# Designing a nanobody against a DUF86 domain-containing protein

The site on this DUF86 domain-containing protein poses a mixed chemical problem. It is largely helical, with leucine, valine and alanine side chains lying among glutamates and arginines. A binder has to cover the nonpolar surface while accommodating charges of both signs.

Target sequence: MKDEVLSKLEKLQEYLRILRNYRSHSLEDLKKDVTLRGAVERYLEVSIECCLDIGEMIISWERARKPETYREVIEILGEIGVLPGDFADKFAPAAGFRNILVHMYAEIDVERVYLYLQRDLEDIEKFAVFVARYLEELAD

Starting nanobody: DVQLQASGGGSVQAGGSLRLSCVASQNNVFRLIAGWYRQVPGSQRERVALIAGDLAEYAGSVEGRFTISRDNAKNSIYLQMNNLKPEDSAVYYCRALSGGSYWGQGTQVTVSS

Folding the sequences together gives this model.
């Protein structure tokens, strides 16, 4: 479990580094450039999916209740103390945003993608930090 | 393959200072969790200082005397140790959690009365 989660955290950090490089673009750039917009959307999607995959691995390891929705993955991590409760509440909506990116691309709001890129990458980083902190306390 | 190289240990009189360094062989190794730990023979390794994201945490026995820092451009973390006491004598290990759990080889700190 620990090694697999650490491997996924490494990929998540790579995705975040790539997304941070895209922050130099404006909202108008995202509106005008389909290739740029698609790249940003894809990296946001895989970053959030990576968080959910990590969450499911930890939930299984802890033998906690099985999540019935992607949102519950984040909520259960708050219940078992891997994430602070207030952070889990703040971050749980990311599951809904990922669902839109994957399944409902016709409803993707480019302005929401832009704002997520500019303002909300820090929440994905915080998720990574809390998971790494949880792993730090596990025996080697 | 990530390697951590610790250095800066040595012998010092009580009240003195030392600065430990730890250099990683790859970028971004210290971004999530980085820390310093110490071990006295016959005891378990204890956490001395930790950076988790942007927050530093310290063991109560060293708070106010030790400062952990990180320089991402140099792939390094440091431990500034001031007002050293004989009970600070130990082997000091750096650690990172990144794509794996990585430990430095240790550097000896000896504080004499």
């Amino acid at each position: 479990m620990k090694d697999e989660v650490l491997s996924k955290l490494e990929k998540l950090q790579e995705y975040l580094r790539i997304l941070r490089n895209y922050r130099s673009h404006s909202l108008e750039d995202l509106k005008k450039d389909v290739t740029l917009r698609g790249a940003v959307e894809r990296y946001l999607e895989v970053s959030i999916e990576c968080c959910l995959d990590i969450g499911e691995m930890i939930i299984s390891w802890e033998r906690a209740r099985k999540p019935e929705t992607y949102r519950e993955v984040i909520e259960i991590l708050g219940e078992i103390g891997v994430l602070p409760g207030d952070f889990a509440d703040k971050f749980a909506p990311a599951a809904g945003f990922r669902n839109i990116l994957v399944h409902m691309y016709a409803e993707i709001d480019v302005e929401r993608v832009y704002l997520y890129l500019q303002r909300d990458l820090e929440d994905i980083e915080k998720f990574a930090v809390f998971v790494a902190r949880y792993l730090e306390e596990l025996a080697d | 393959d990530v390697q951590l190289q610790a250095s800066g240990g040595g012998s010092v009189q009580a009240g003195g200072s030392l600065r430990l360094s730890c250099v990683a062989s790859q970028n971004n190794v210290f971004r999530l969790i980085a820390g310093w730990y110490r071990q006295v023979p016959g005891s378990q390794r204890e956490r001395v200082a930790l950076i988790a994201g942007d927050l530093a945490e310290y063991a109560g026995s060293v708070e106010g005397r030790f400062t952990i820092s990180r320089d991402n451009a140099k792939n390094s973390i440091y431990l500034q140790m001031n007002n050293l006491k004989p009970e600070d004598s130990a082997v000091y290990y750096c650690r990172a959690l990144s794509g794996g759990s990585y430990w430095g080889q240790g550097t000896q700190v000896t504080v004499s009365s």

Numbering runs sequentially along each chain, not by an antibody scheme. Nothing here is measured in a lab: structures and outcomes alike are computed.

At the start, the binder's L32, I33 and L97 lie against the target's helices, while its R31, R47, E57 and R95 form salt bridges. Each design alters the working design, meaning the best so far, and is compared with it.

Design 1. L to V at position 50 and A to R at position 52: a much worse binder, by prediction. In CDR2, L50 rests against target R133 and E136, while A52 grazes target V129 and R133. The variant has no reliable modelled placement, so its contacts are unknown. A long cation near target R133 may be unwelcome, but the shorter side chain at 50 could also contribute.

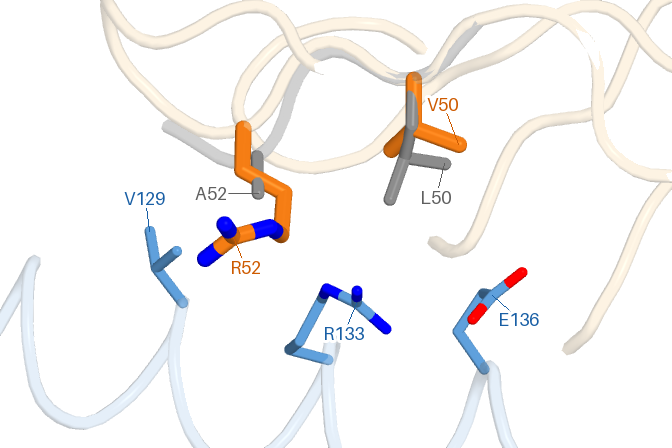
A52R and L50V laid onto the earlier pose near target V129, R133 and E136, with old side chains gray, new ones orange and target residues blue. Only one of the repeated predictions is pictured each time, with dashes for its possible hydrogen bonds; the text goes by what most predictions agree on, which may be fewer bonds.

Design 2. Under R to V at position 31 and G to R at position 99, the interface is predicted to become far weaker. R31, in CDR1, forms a salt bridge with target E125, though it also sits near the like-charged target R20. G99, in CDR3, skims target L6, S7 and E10. The variant cannot be placed confidently. Valine cannot keep the bridge, and arginine may crowd a spot that suits a small residue.

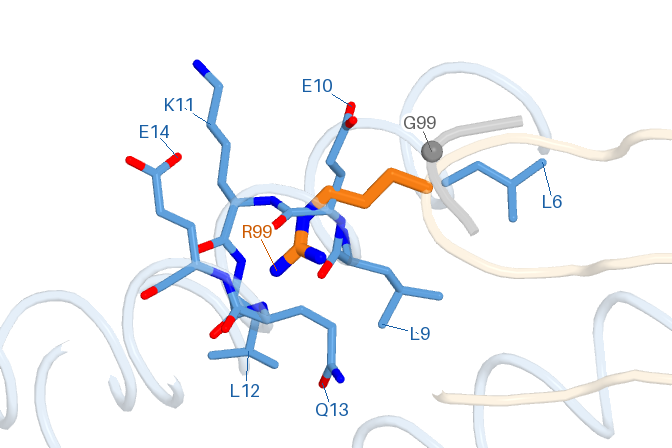
G99R laid onto the earlier pose near target L6, L9, E10 and Q13.

Design 3. L to Y at position 32 with G to L at position 99 yields a much looser predicted binder. L32, in CDR1, nestles among target L9, Q13, A128, V129 and A132, a mostly nonpolar patch well suited to leucine. Again no dependable pose emerges. Both substitutions add bulk, so crowding is plausible at either position.

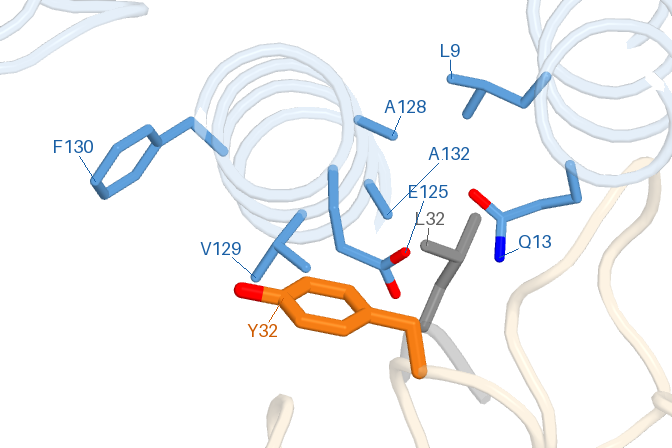
L32Y laid onto the earlier pose among target L9, Q13, A128, V129 and A132.

Design 4. L to K at position 50 and G to A at position 100: predicted binding is much worse. K50 forms a salt bridge with target E136 but brings positive charge close to target R133, both formerly contacted by leucine. The binder's Y37 loses its hydrogen bond to target E136, and A100 lacks glycine's light touch on target L6. The new bridge may not repay these costs.

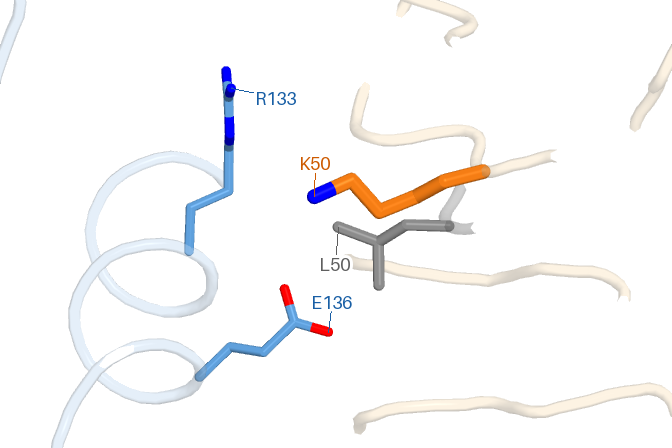
L50K beside target R133 and E136.

Design 5. Under V to I at position 29 and A to V at position 52, the modelled interface becomes stronger. Position 29, in CDR1, has no lasting contact before or after. V52 presses against target A128, V129 and A132, where alanine only grazes V129 and R133. The binder also resettles: L32 leaves target A128 and V129 for E10, R31 moves away from target R20 and pairs with target E10, and D54 pairs with target R20. Valine's fit to the nonpolar patch is a likely cause, though its effect is not isolated. Both substitutions enter the working design.

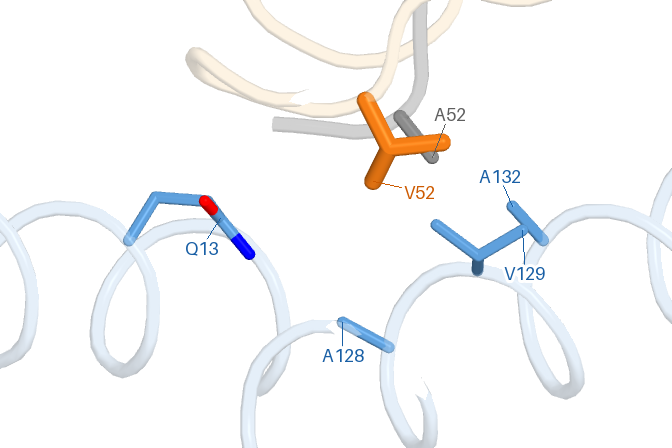
A52V near target Q13, A128, V129 and A132, with the old binder laid onto the new pose.

Design 6. L to V at position 55 with G to S at position 99 yields a tighter binder in the prediction. In CDR2, V55 keeps leucine's contact with target E125 but gives up target V129. S99 brushes target K2 and D3, as glycine does, and no longer reaches target L6. These contacts do not explain the gain. Both substitutions are carried forward.

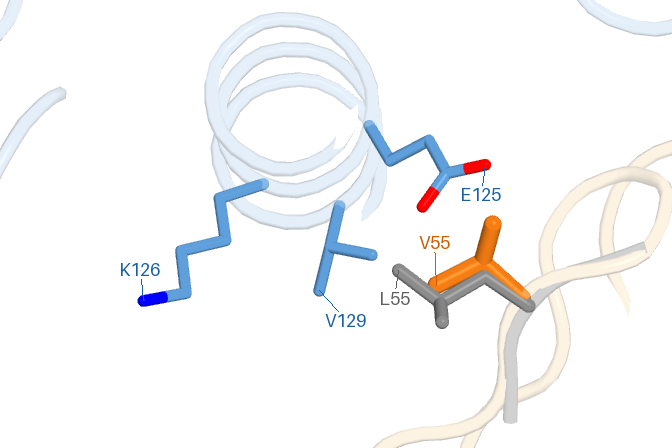
L55V near target E125, K126 and V129.

Design 7. L to Y at position 50 and G to N at position 53: a far worse predicted binder. Y50, like L50 in the working design, only brushes target V129, R133 and E136. In CDR2, N53 turns glycine's faint contact with target Q13 into a hydrogen bond. However, neighbouring D54 loses its salt bridges to target R17 and R20, suggesting that the larger side chains displace the loop.

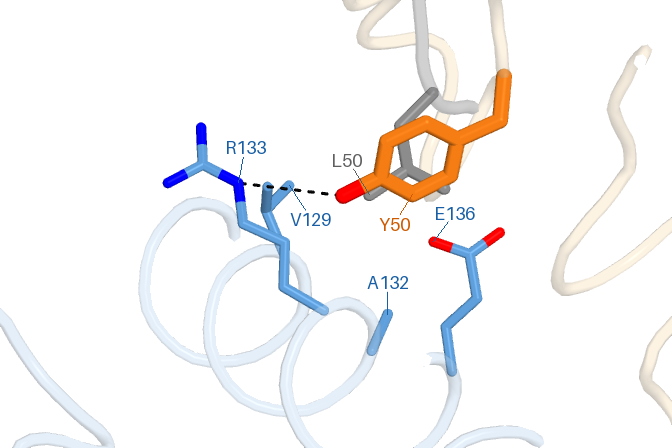
L50Y near target V129, A132, R133 and E136.

Design 8. Under R to E at position 31 and S to Y at position 98, the interface is expected to become much weaker. The salt bridge from R31 to target E10 disappears, and E31 holds no consistent contact, as might be expected of an acid near another acid. In CDR3, Y98 hydrogen-bonds to target E10, whereas serine only skims target K2 and L6. That seems poor compensation, especially as D54 also loses target R17.

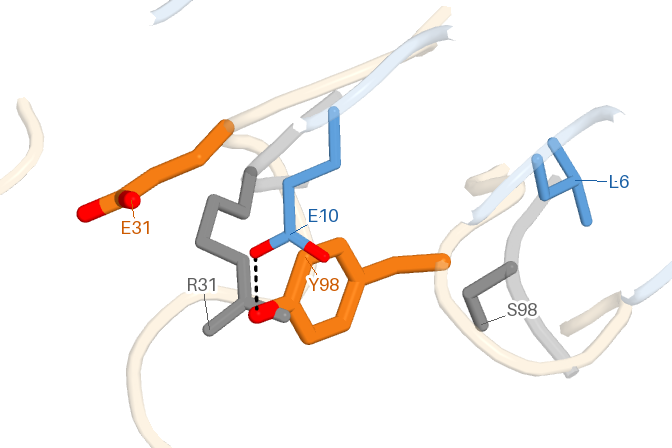
S98Y and R31E near target L6 and E10.

Design 9. L to Y at position 97 with S to G at position 99 yields a binder predicted to be about equivalent to the working design. In CDR3, Y97 keeps leucine's contacts with target L135 and E136 and extends to target L6 and A139. G99 lightly meets target D3 and L6 rather than K2 and D3. There appears to be room for a ring at 97, though the two effects could offset each other. Neither substitution is kept.

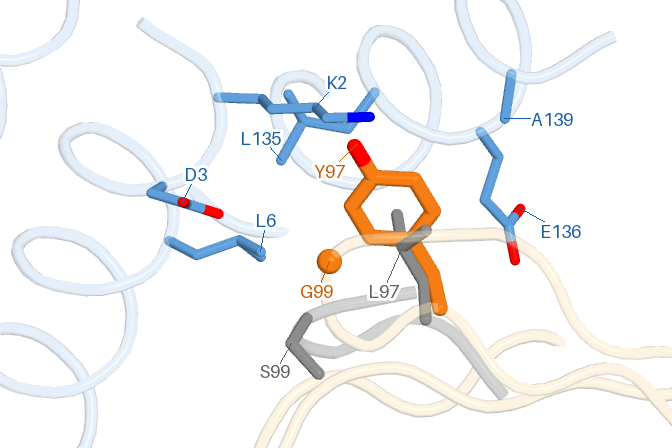
L97Y and S99G near target K2, D3, L6, L135, E136 and A139.

Design 10. L to Y at position 50 and S to D at position 99: much worse computed binding. This time Y50 leans on target V129 and hydrogen-bonds to its backbone, but the binder's E57 loses its salt bridge to target R133. D99 lacks serine's slight contact with target K2 and D3. Tyrosine may disturb CDR2, and aspartate may be repelled by target D3; the pairing leaves this unresolved.

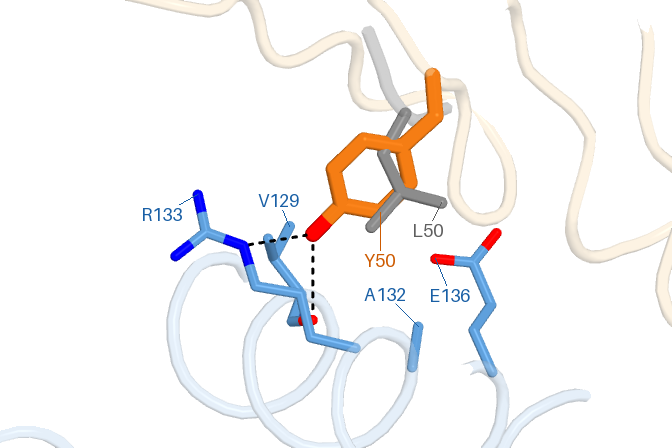
L50Y beside target V129, A132, R133 and E136.

Design 11. Under R to D at position 95 and L to E at position 97, the predicted interface becomes far weaker. R95, in CDR3, forms a salt bridge with target D140 and hydrogen-bonds to the backbone of target E136, while L97 covers target L135 and E136. No trustworthy pose is found for the variant. Both substitutions present acids to an acidic stretch, so repulsion is a reasonable inference.

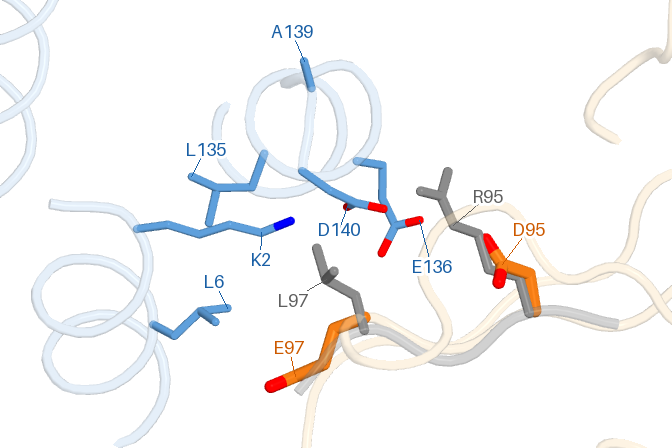
L97E and R95D near target L135, E136, A139 and D140.

Design 12. G to L at position 53 with D to K at position 54 is expected to yield a much looser binder. L53 lies against target Q13, A128 and V129, well beyond glycine's reach. But K54 replaces aspartate's salt bridges to target R17 and R20 with a like charge near R20. The binder moves, and V55 loses target E125. The charge reversal probably outweighs the added nonpolar contact, though leucine could itself force the move.

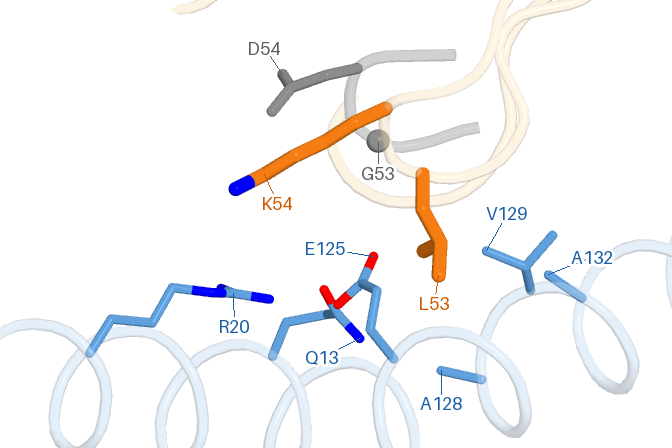
G53L and D54K near target Q13, R20, A128 and V129, with the old binder laid onto the new pose.

Design 13. R to Y at position 31 and L to E at position 32: a much worse binder, as modelled. Y31 still touches target E10 but cannot replace arginine's salt bridge. Where L32 covers target L6, L9 and E10, E32 retains only L6 and puts negative charge beside E10. Target E10 thus trades a favorable partner for a presumably repulsive one.

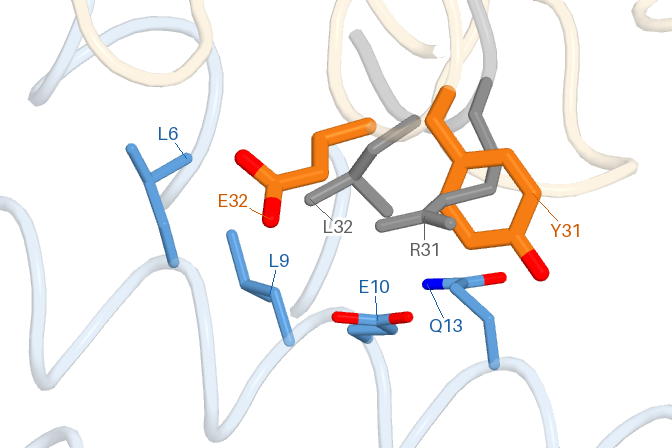
L32E and R31Y near target L6, L9, E10 and Q13.

Design 14. Under R to Y at position 31 and R to G at position 95, the interface is predicted to weaken greatly. The variant's placement is too uncertain to read contacts from. The original arginines pair with target E10 and D140, on different parts of the site, and neither replacement carries a charge. Losing both anchors plausibly leaves the binder poorly oriented.

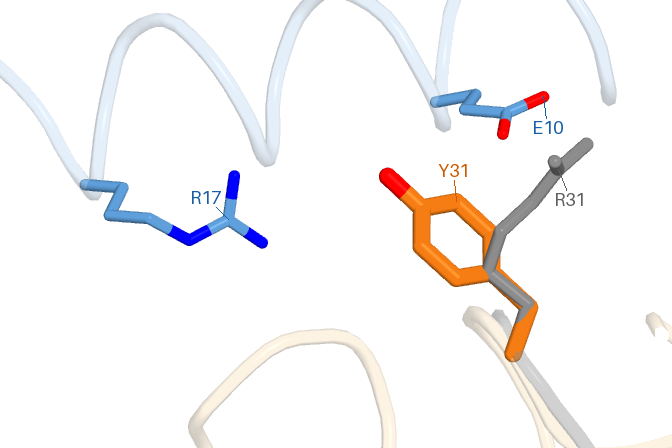
R31Y laid onto the earlier pose near target E10 and R17.

Design 15. R to L at position 31 with L to D at position 32 yields a far looser predicted binder, again without a dependable pose. Leucine cannot reproduce R31's salt bridge to target E10. Aspartate replaces L32's cover of target L6, L9 and E10 with a short acid, likely unsuited to both the leucines and the glutamate.

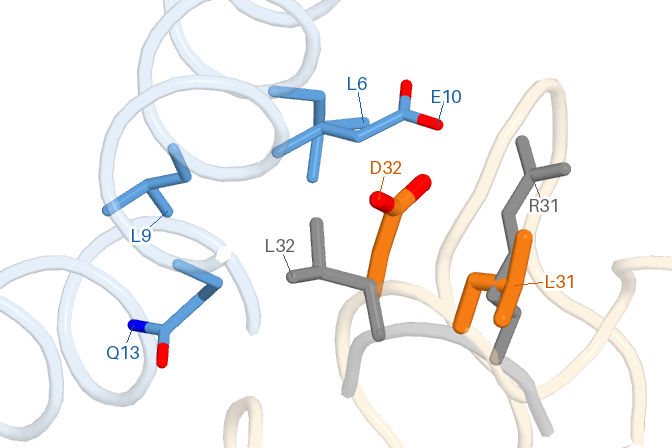
L32D and R31L near target L6, L9, E10 and Q13.

Design 16. I to N at position 33 and R to Y at position 95: predicted binding is far worse. In CDR1, I33 fits against target L9, A132 and E136, whereas polar N33 only skims target L6, L9 and A132. Y95 still touches target E136 but loses the backbone hydrogen bond and the salt bridge to target D140. L97 also lets go of target E136. Lost nonpolar contact and lost charge pairing could both contribute.

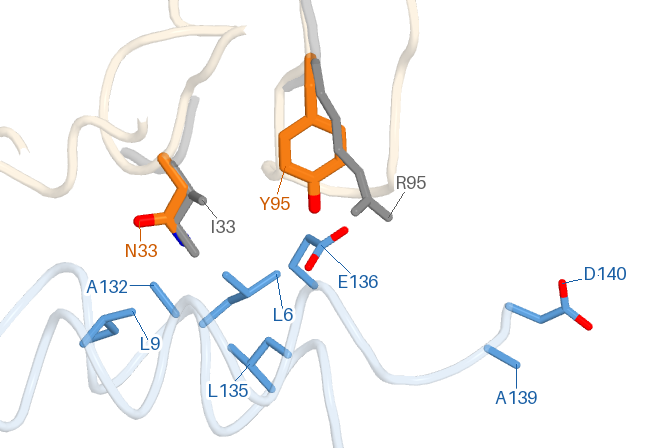
I33N and R95Y near target L9, A132, E136 and D140.

The best overall is design 6, carrying V to I at position 29, A to V at 52, L to V at 55 and G to S at 99. Its modelled interface is confident, and it is predicted to bind far better than the starting nanobody.

Final sequence: DVQLQASGGGSVQAGGSLRLSCVASQNNIFRLIAGWYRQVPGSQRERVALIVGDVAEYAGSVEGRFTISRDNAKNSIYLQMNNLKPEDSAVYYCRALSSGSYWGQGTQVTVSS

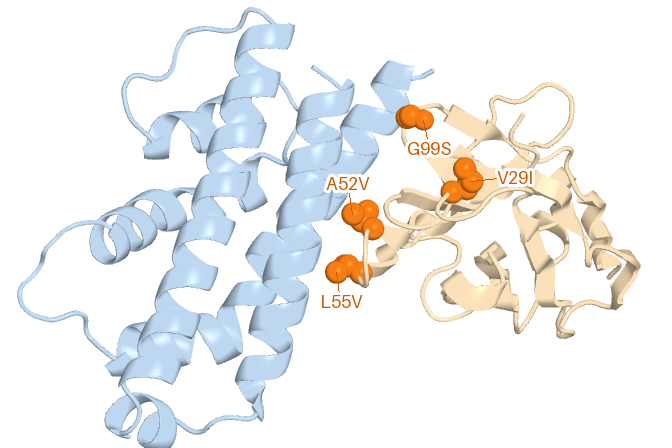
The final complex, target pale blue and binder pale orange, with side chains that differ from the start as orange spheres.

Because substitutions come in pairs, preferences at single positions remain inferences. The predictions favor aliphatic side chains at binder positions 32, 33 and 52, covering target L6, L9, V129 and A132. Position 97 suits leucine against target L135, and appears to tolerate tyrosine.

Around that core, they favor matched charges: arginine at 31 for target E10, arginine at 95 for target D140, aspartate at 54 for target R17 and R20, and glutamate at 57 for target R133. The framework's Y37 and R47 engage target E136 and are worth retaining.

The predictions also favor leucine at 50, glycine at 53 and a small, uncharged residue at 99. They argue against acids facing target E10, E136 or D140, bases facing the target's arginines, and new contacts gained at the expense of established salt bridges.